Biochemist: The target is a hemerythrin-like domain-containing protein from Pseudomonadota, possibly just one domain of it. Where does our 88-residue minibinder sit?

Structural biologist: Against a mostly helical face, using its second and fourth helices. All structures and binding outcomes here are computed, not measured.

Biochemist: The target sequence is: MTLLEWKDEYLLGMNELDFEHRDLFDCVNEIYEQCSHKADFETVAVCLGRLHARLAAHFALEENTMREMKNPHYAGHKAEHDRFLDEVTGIVADFKEDFTYEDVDNFAHLVQAWIVGHITTYDRQLVEHGH

The starting binder is: MSFKEELKEAMKNMSSEEKIEFLANVMAILWILAFKAENNEEAAKELEELFDLLEKLYSDSEDEYDKAILKAIKKIRKRFEKKKKKNQ

The two are predicted to dock like this:
């Protein structure tokens, strides 16, 4: 069981995006917490669905911001968003009552690793271009 | 005023942060309905009606953020439709 720790180095200096990144961390940590409590299928399913929805909304916000700024990294950034969202959608859509907490924990780790990597690489590029 | 019109009016006054929280809660309901829809005809109808409502709710907005959300909703809907065909 691993709780995702928010760090100041993840801050981009853009309030709306920084808020959304914080919410994603909270959603991942809720999944870890529900696994530790052995929550039932419907409770875990709600957590997965909330994470999926917030991820989709966050990607939409970032893509809009990049397009309006005419950021040269938009196409690559959007491609990474689309690829990951498709993967998450497939995992959540395949979630069933016979799930294991190990699989849910592995999914949470997948999302955690992706978010941290994305913030420190692609989202950082968004902020640096805006100057 | 219909429920759809009341919802549209409420959303006009939401900040971006409030819209995202609202969307997350509605999408959690969508996933619960989708899980039930495989074996529950009433849940399947509710899921389709909710997708129809969400798409219509965002279809009239000129806000670029709302347009991006609409694209996300449509992408998720396509995924559910593909999943239902595979599970037949």
């Amino acid at each position: 069981m691993t709780l995702l720790e928010w760090k100041d180095e993840y801050l981009l200096g853009m309030n709306e995006l920084d808020f959304e990144h914080r919410d994603l961390f909270d959603c991942v940590n809720e999944i870890y917490e529900q696994c530790s409590h052995k929550a039932d299928f419907e409770t875990v399913a709600v957590c997965l669905g909330r994470l999926h929805a917030r991820l989709a909304a966050h990607f939409a916000l970032e893509e809009n911001t990049m397009r309006e700024m005419k950021n040269p990294h938009y196409a690559g950034h959007k491609a990474e968003h689309d690829r990951f969202l498709d993967e998450v959608t497939g995992i959540v859509a395949d979630f069933k009552e016979d799930f294991t907490y190990e699989d849910v924990d592995n999914f949470a780790h997948l999302v955690q690793a992706w978010i941290v990597g994305h913030i420190t690489t692609y989202d950082r590029q968004l902020v640096e271009h805006g100057h | 005023m219909s429920f759809k019109e009341e919802l549209k009016e409420a959303m006009k006054n939401m900040s971006s942060e409030e819209k995202i929280e609202f969307l997350a809660n509605v999408m959690a309901i969508l996933w619960i309905l989708a899980f039930k829809a495989e074996n529950n005809e009433e849940a399947a109808k509710e899921l389709e009606e909710l997708f129809d409502l969400l798409e219509k709710l965002y279809s009239d907005s000129e806000d670029e953020y709302d347009k991006a959300i609409l694209k996300a909703i449509k992408k998720i809907r396509k995924r559910f439709e593909k999943k239902k065909k595979k599970n037949q």

Each round mutates the working design, the best so far. Evaluate F35→I/E64→F.

Structural biologist: In helix 2, F35 rests on target F41, A45 and F95; in helix 4, E64 grazes target N64 and E68. The variant probably outperforms the start and becomes the working design. The pose shifts: I35 keeps target F41, while F64 lies across target A60, L61 and N64. That largely nonpolar patch plausibly prefers a ring to a charge, though either mutation could contribute.

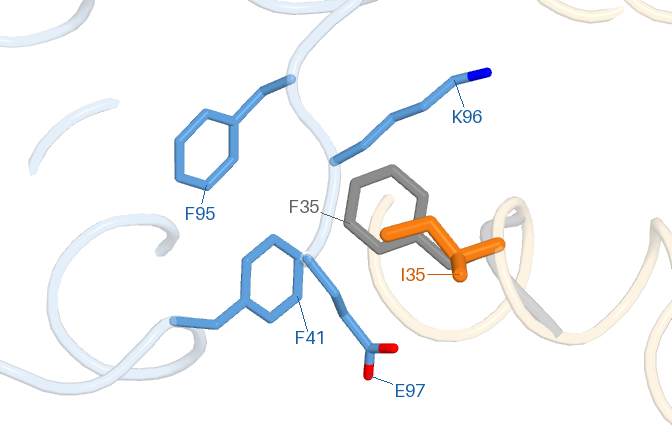
F35→I near target F41 and F95, old binder overlaid on the new pose, with the old side chain gray, the new orange and target residues blue. In every panel, a dashed line is a polar contact in that particular model; the description keeps to bonds found in a majority of the models.

Biochemist: Would you expect F64→L, at that same patch, to help engagement?

Structural biologist: No, it should hinder it. Leucine reaches only target N64, suggesting that greasiness is insufficient without the ring's breadth.

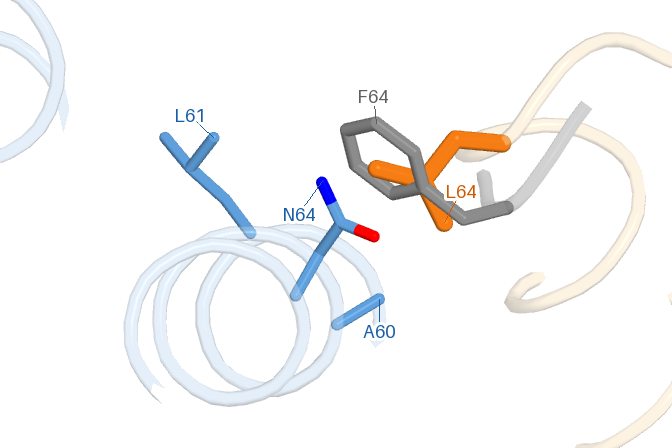
F64→L beside target A60, L61 and N64.

Biochemist: Does E17→Q/L23→V/K75→I leave affinity intact?

Structural biologist: E17 pairs with target R54 but lies near the like-charged D23. L23 touches target A53, and K75 pairs with target D86. Predicted affinity drops sharply, with no reliable placement of the binder. Removing salt bridges on both helices may be responsible, but no mutation is isolated.

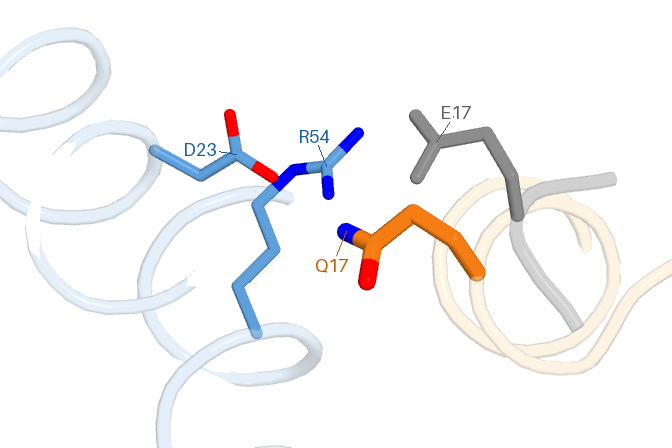
E17→Q overlaid on the earlier pose, near target D23 and R54.

Biochemist: Would A24→Q/I35→K/F80→I disrupt binding?

Structural biologist: Those residues touch target R50, F41 and A93, respectively. Yes, predicted binding suffers. Q24 contacts target R50 and R54, but binder E21 loses its bridge to R54. K35 puts a charge against target F41, and I80 has no lasting contact. Any of these could cost something.

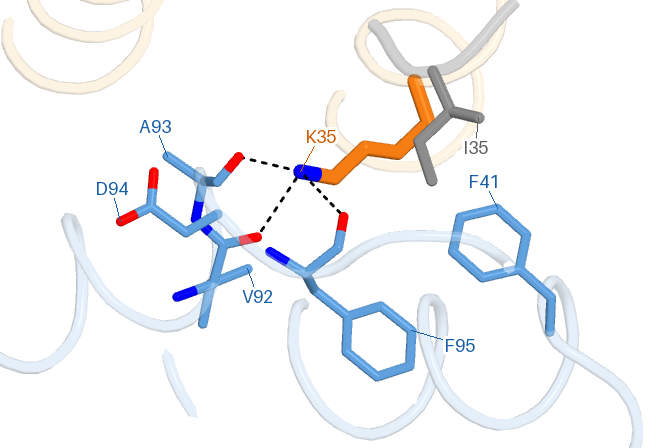
I35→K near target F41 and F95, with the old binder overlaid on the new pose.

Biochemist: What's the likely effect of E17→T/F64→V?

Structural biologist: E17 bridges to target R54, and F64 covers the patch around target L61. Likely a loss in binding. Neither replacement holds a contact, and salt bridges gained elsewhere apparently cannot compensate. Valine, like leucine, seems too small at position 64.

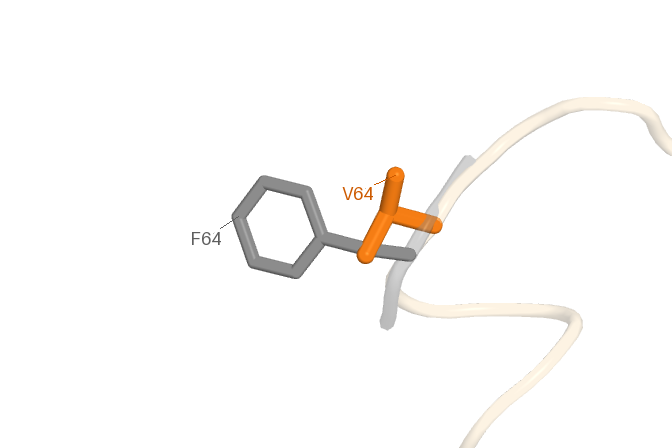
F64→V, old binder overlaid on the new pose, with no target residue near enough to draw.

Biochemist: Evaluate M27→D against the working design.

Structural biologist: M27 leans on target H52. The variant probably underperforms. Aspartate hydrogen-bonds to that histidine and touches target G49, but stripping water from a carboxylate may cost more than the bond repays.

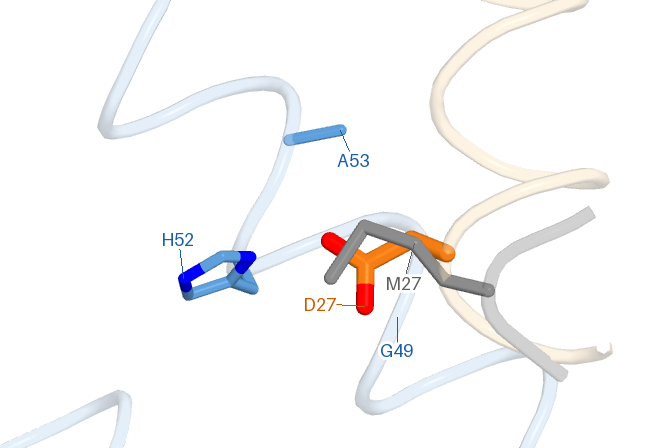
M27→D beside target G49, H52 and A53.

Biochemist: Would you expect E21→Q/F80→M to help?

Structural biologist: E21 forms salt bridges with target R50 and R54, and F80 touches target A93. No, it should hinder engagement severely, and no convincing complex emerges. Either the lost charge or the lost ring could be involved.

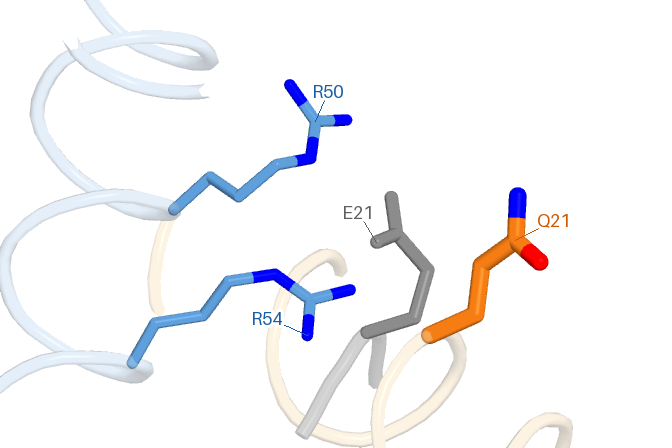
E21→Q overlaid on the earlier pose, facing target R50 and R54.

Biochemist: Does E21→Q alone, at that arginine pair, preserve affinity?

Structural biologist: No, predicted affinity drops, though less steeply. Neutral glutamine only brushes the arginines, so the charge appears to matter. The milder loss implies that F80→M added damage in the previous round.

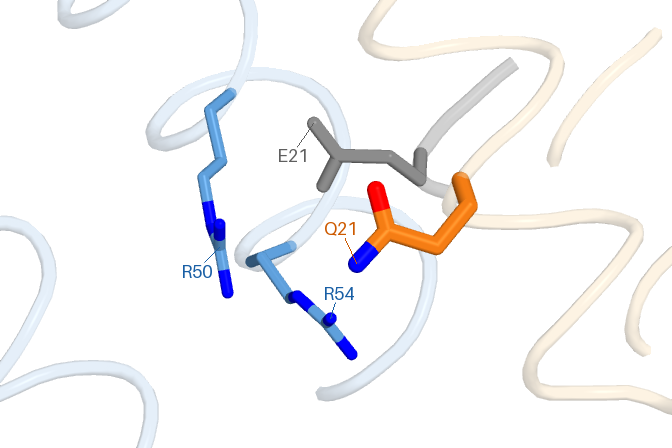
E21→Q beside target R50 and R54.

Biochemist: Would A28→S disrupt binding?

Structural biologist: A28 sits against target A45 and V46. No, it enhances predicted binding, and we carry it forward. Serine still touches target V46 and hydrogen-bonds to the backbone at V46 and R50. A hydroxyl probably suits this close approach by adding bonds with little bulk. Binder K36 also gains a salt bridge to target E42.

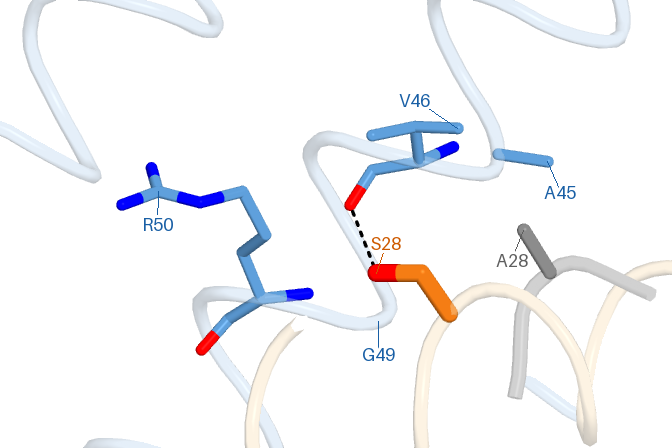
A28→S beside target A45, V46, G49 and R50.

Biochemist: What's the likely effect of A24→S/W31→Y/Y58→F?

Structural biologist: A24 touches target R50. W31 hydrogen-bonds to target H52 and also contacts T89, V92 and A93. Y58, in helix 3, has no persistent target contact. Likely a gain in binding, so all three join the working design. S24 adds a hydrogen bond to target R54, Y31 keeps the histidine bond while resting on target G49 and V92, and F58 stays off the interface. The added bond may help, but credit cannot be divided.

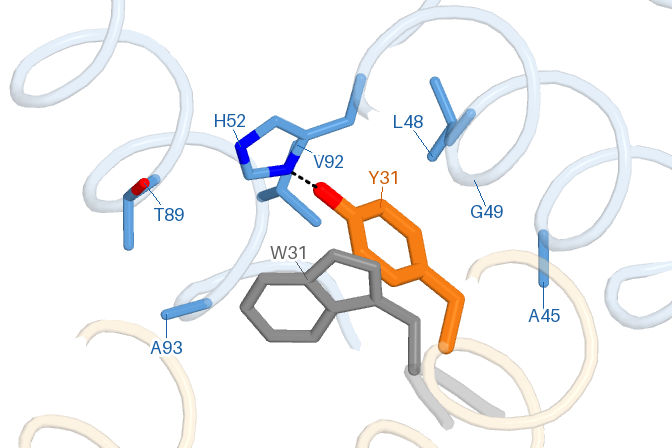
W31→Y among target G49, H52, V92 and A93.

Biochemist: Evaluate I20→M/Y31→H/K71→E.

Structural biologist: I20 lies on target R54, Y31 bonds to target H52, and K71 pairs with target D82 despite the nearby positive K78. The variant probably underperforms by a wide margin. The pose moves, and M20 adds target A57. H31 trades the histidine bond for one to target V92's backbone, while E71 loses the salt bridge. Those lost polar links may have held the helices in register.

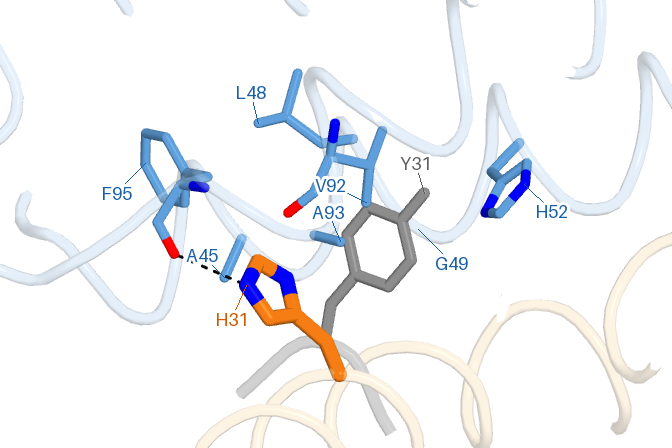
Y31→H near target H52, V92 and F95.

Biochemist: Would you expect I20→E/S28→V/F64→Y to help?

Structural biologist: I20 touches target R54, S28 bonds to the target backbone, and F64 covers target A60, L61 and N64. No, it should greatly hinder engagement, leaving no dependable pose. Valine is bulkier than serine and lacks its hydroxyl, a plausible problem, but the other mutations remain suspects.

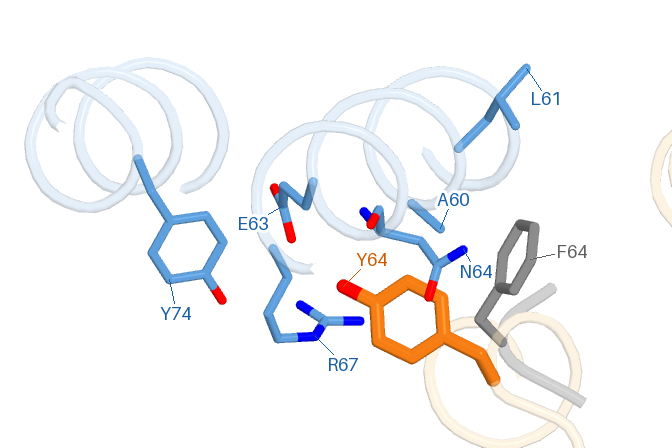
F64→Y overlaid on the earlier pose, near target A60, L61 and N64.

Biochemist: Does Y31→F/Y65→R/R79→V leave affinity intact?

Structural biologist: Y31 bonds to target H52, Y65 bonds to target E20 and touches A57, and R79 lies along target G90 and A93. No, modelled affinity falls. R65 gains a salt bridge to target E16, but F31 cannot hydrogen-bond to the histidine and V79 hardly reaches the target. Those losses may outweigh the gain.

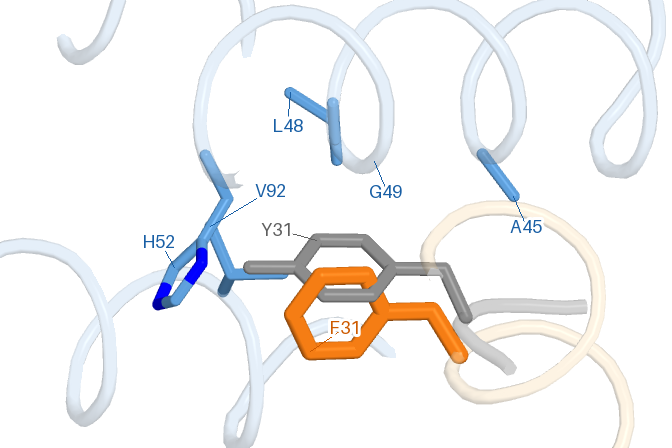
Y31→F beside target G49, H52 and V92.

Biochemist: Would S24→D/Y31→W disrupt binding?

Structural biologist: S24 touches target R50 and bonds to R54, while Y31 bonds to target H52. Yes, predicted binding is badly disrupted, with no trustworthy pose to explain why. Earlier designs accommodated tryptophan, which casts suspicion on aspartate or the combination. Nearby arginines do not guarantee that another acid will fit.

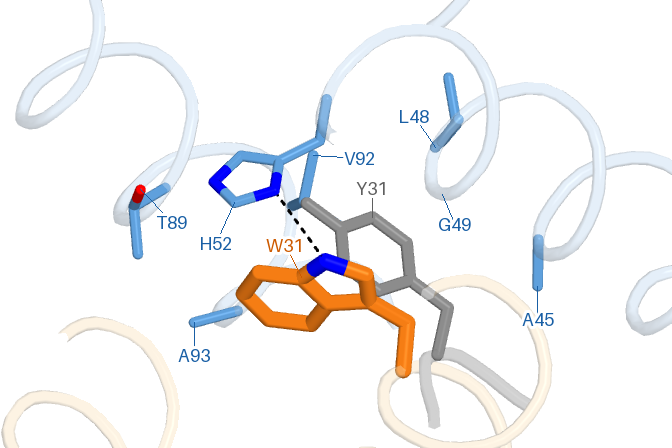
Y31→W near target G49, H52, V92 and A93.

Biochemist: What's the likely effect of L23→Y/M27→I/Y65→R?

Structural biologist: L23 now only skims target A53, M27 touches target G49 and A53, and Y65 contacts target E20 and A57. Likely a gain in binding, making this the working design. Y23 reaches target A57, I27 covers target G49, H52 and A53, and R65 bridges to target E16 and E20 while keeping A57. Fuller packing and complementary charge both look useful. Still, Y65→R also appeared in a losing combination, so its own contribution is uncertain.

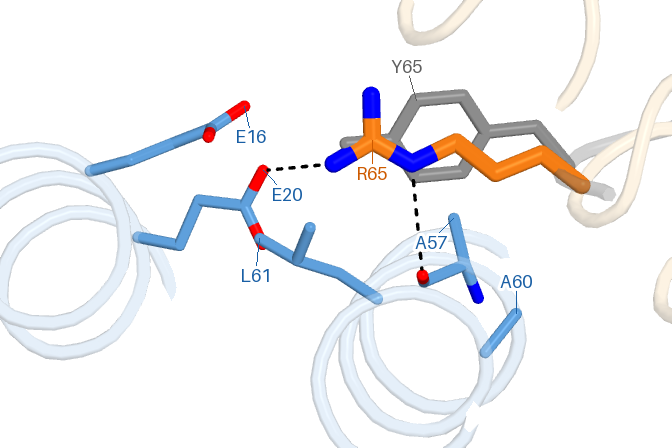
Y65→R near target E16, E20 and A57.

Biochemist: Evaluate Y23→Q/I27→M/K75→P.

Structural biologist: Y23 rests on target A57, I27 spans target G49, H52 and A53, and K75 pairs with target D86. It probably underperforms badly. Q23 makes only glancing contact, M27 keeps isoleucine's partners, and P75 touches target T89 without the salt bridge. Proline may also distort helix 4, since it cannot donate a backbone hydrogen bond.

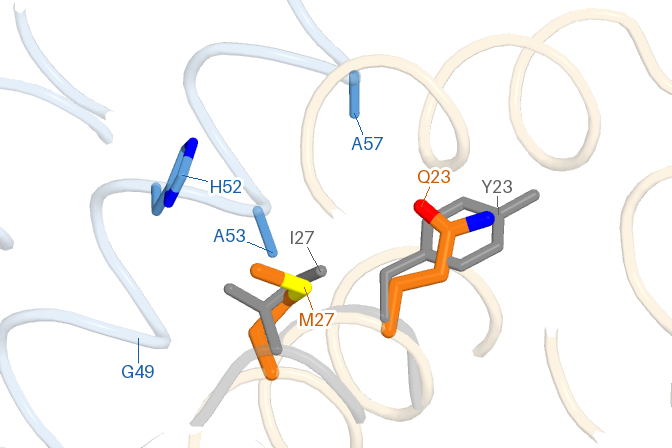
I27→M/Y23→Q beside target G49, H52, A53 and A57.

Biochemist: Which design is best overall?

Structural biologist: The one that acquired L23→Y/M27→I/Y65→R. It is predicted to bind far better than the start, with a confidently modelled interface.

Its sequence is: MSFKEELKEAMKNMSSEEKIEFYSNVISILYILAIKAENNEEAAKELEELFDLLEKLFSDSEDFRDKAILKAIKKIRKRFEKKKKKNQ

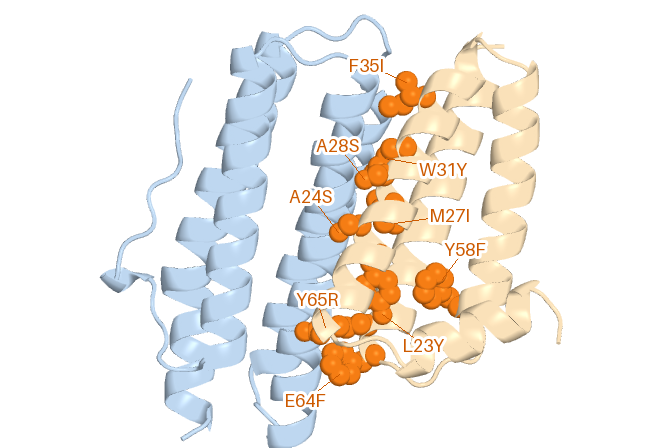
The final complex, target pale blue and binder pale orange, with side chains that differ from the start as orange spheres.

Biochemist: So what does this target want from a binder?

Structural biologist: Single mutations give the clearest evidence. The predictions favor glutamate at binder position 21 for target R50 and R54, a small hydroxyl at 28 for the target backbone, a nonpolar residue at 27 against target H52, and phenylalanine at 64 across target A60, L61 and N64.

More tentatively, they favor binder Y23 on target A57, S24 at target R54, a hydrogen-bonding ring like Y31 at target H52, and nonpolar I35 and F80 at target F41 and A93. Positive side chains at binder positions 36, 65, 71, 75 and 79 meet the target's acidic residues.

They argue against neutralizing binder position 21, putting aspartate at 27 or shrinking 64. On the weaker evidence of combined mutations, also avoid aspartate at 24, valine at 28, proline at 75, and removing several salt bridges or hydrogen bonds at once.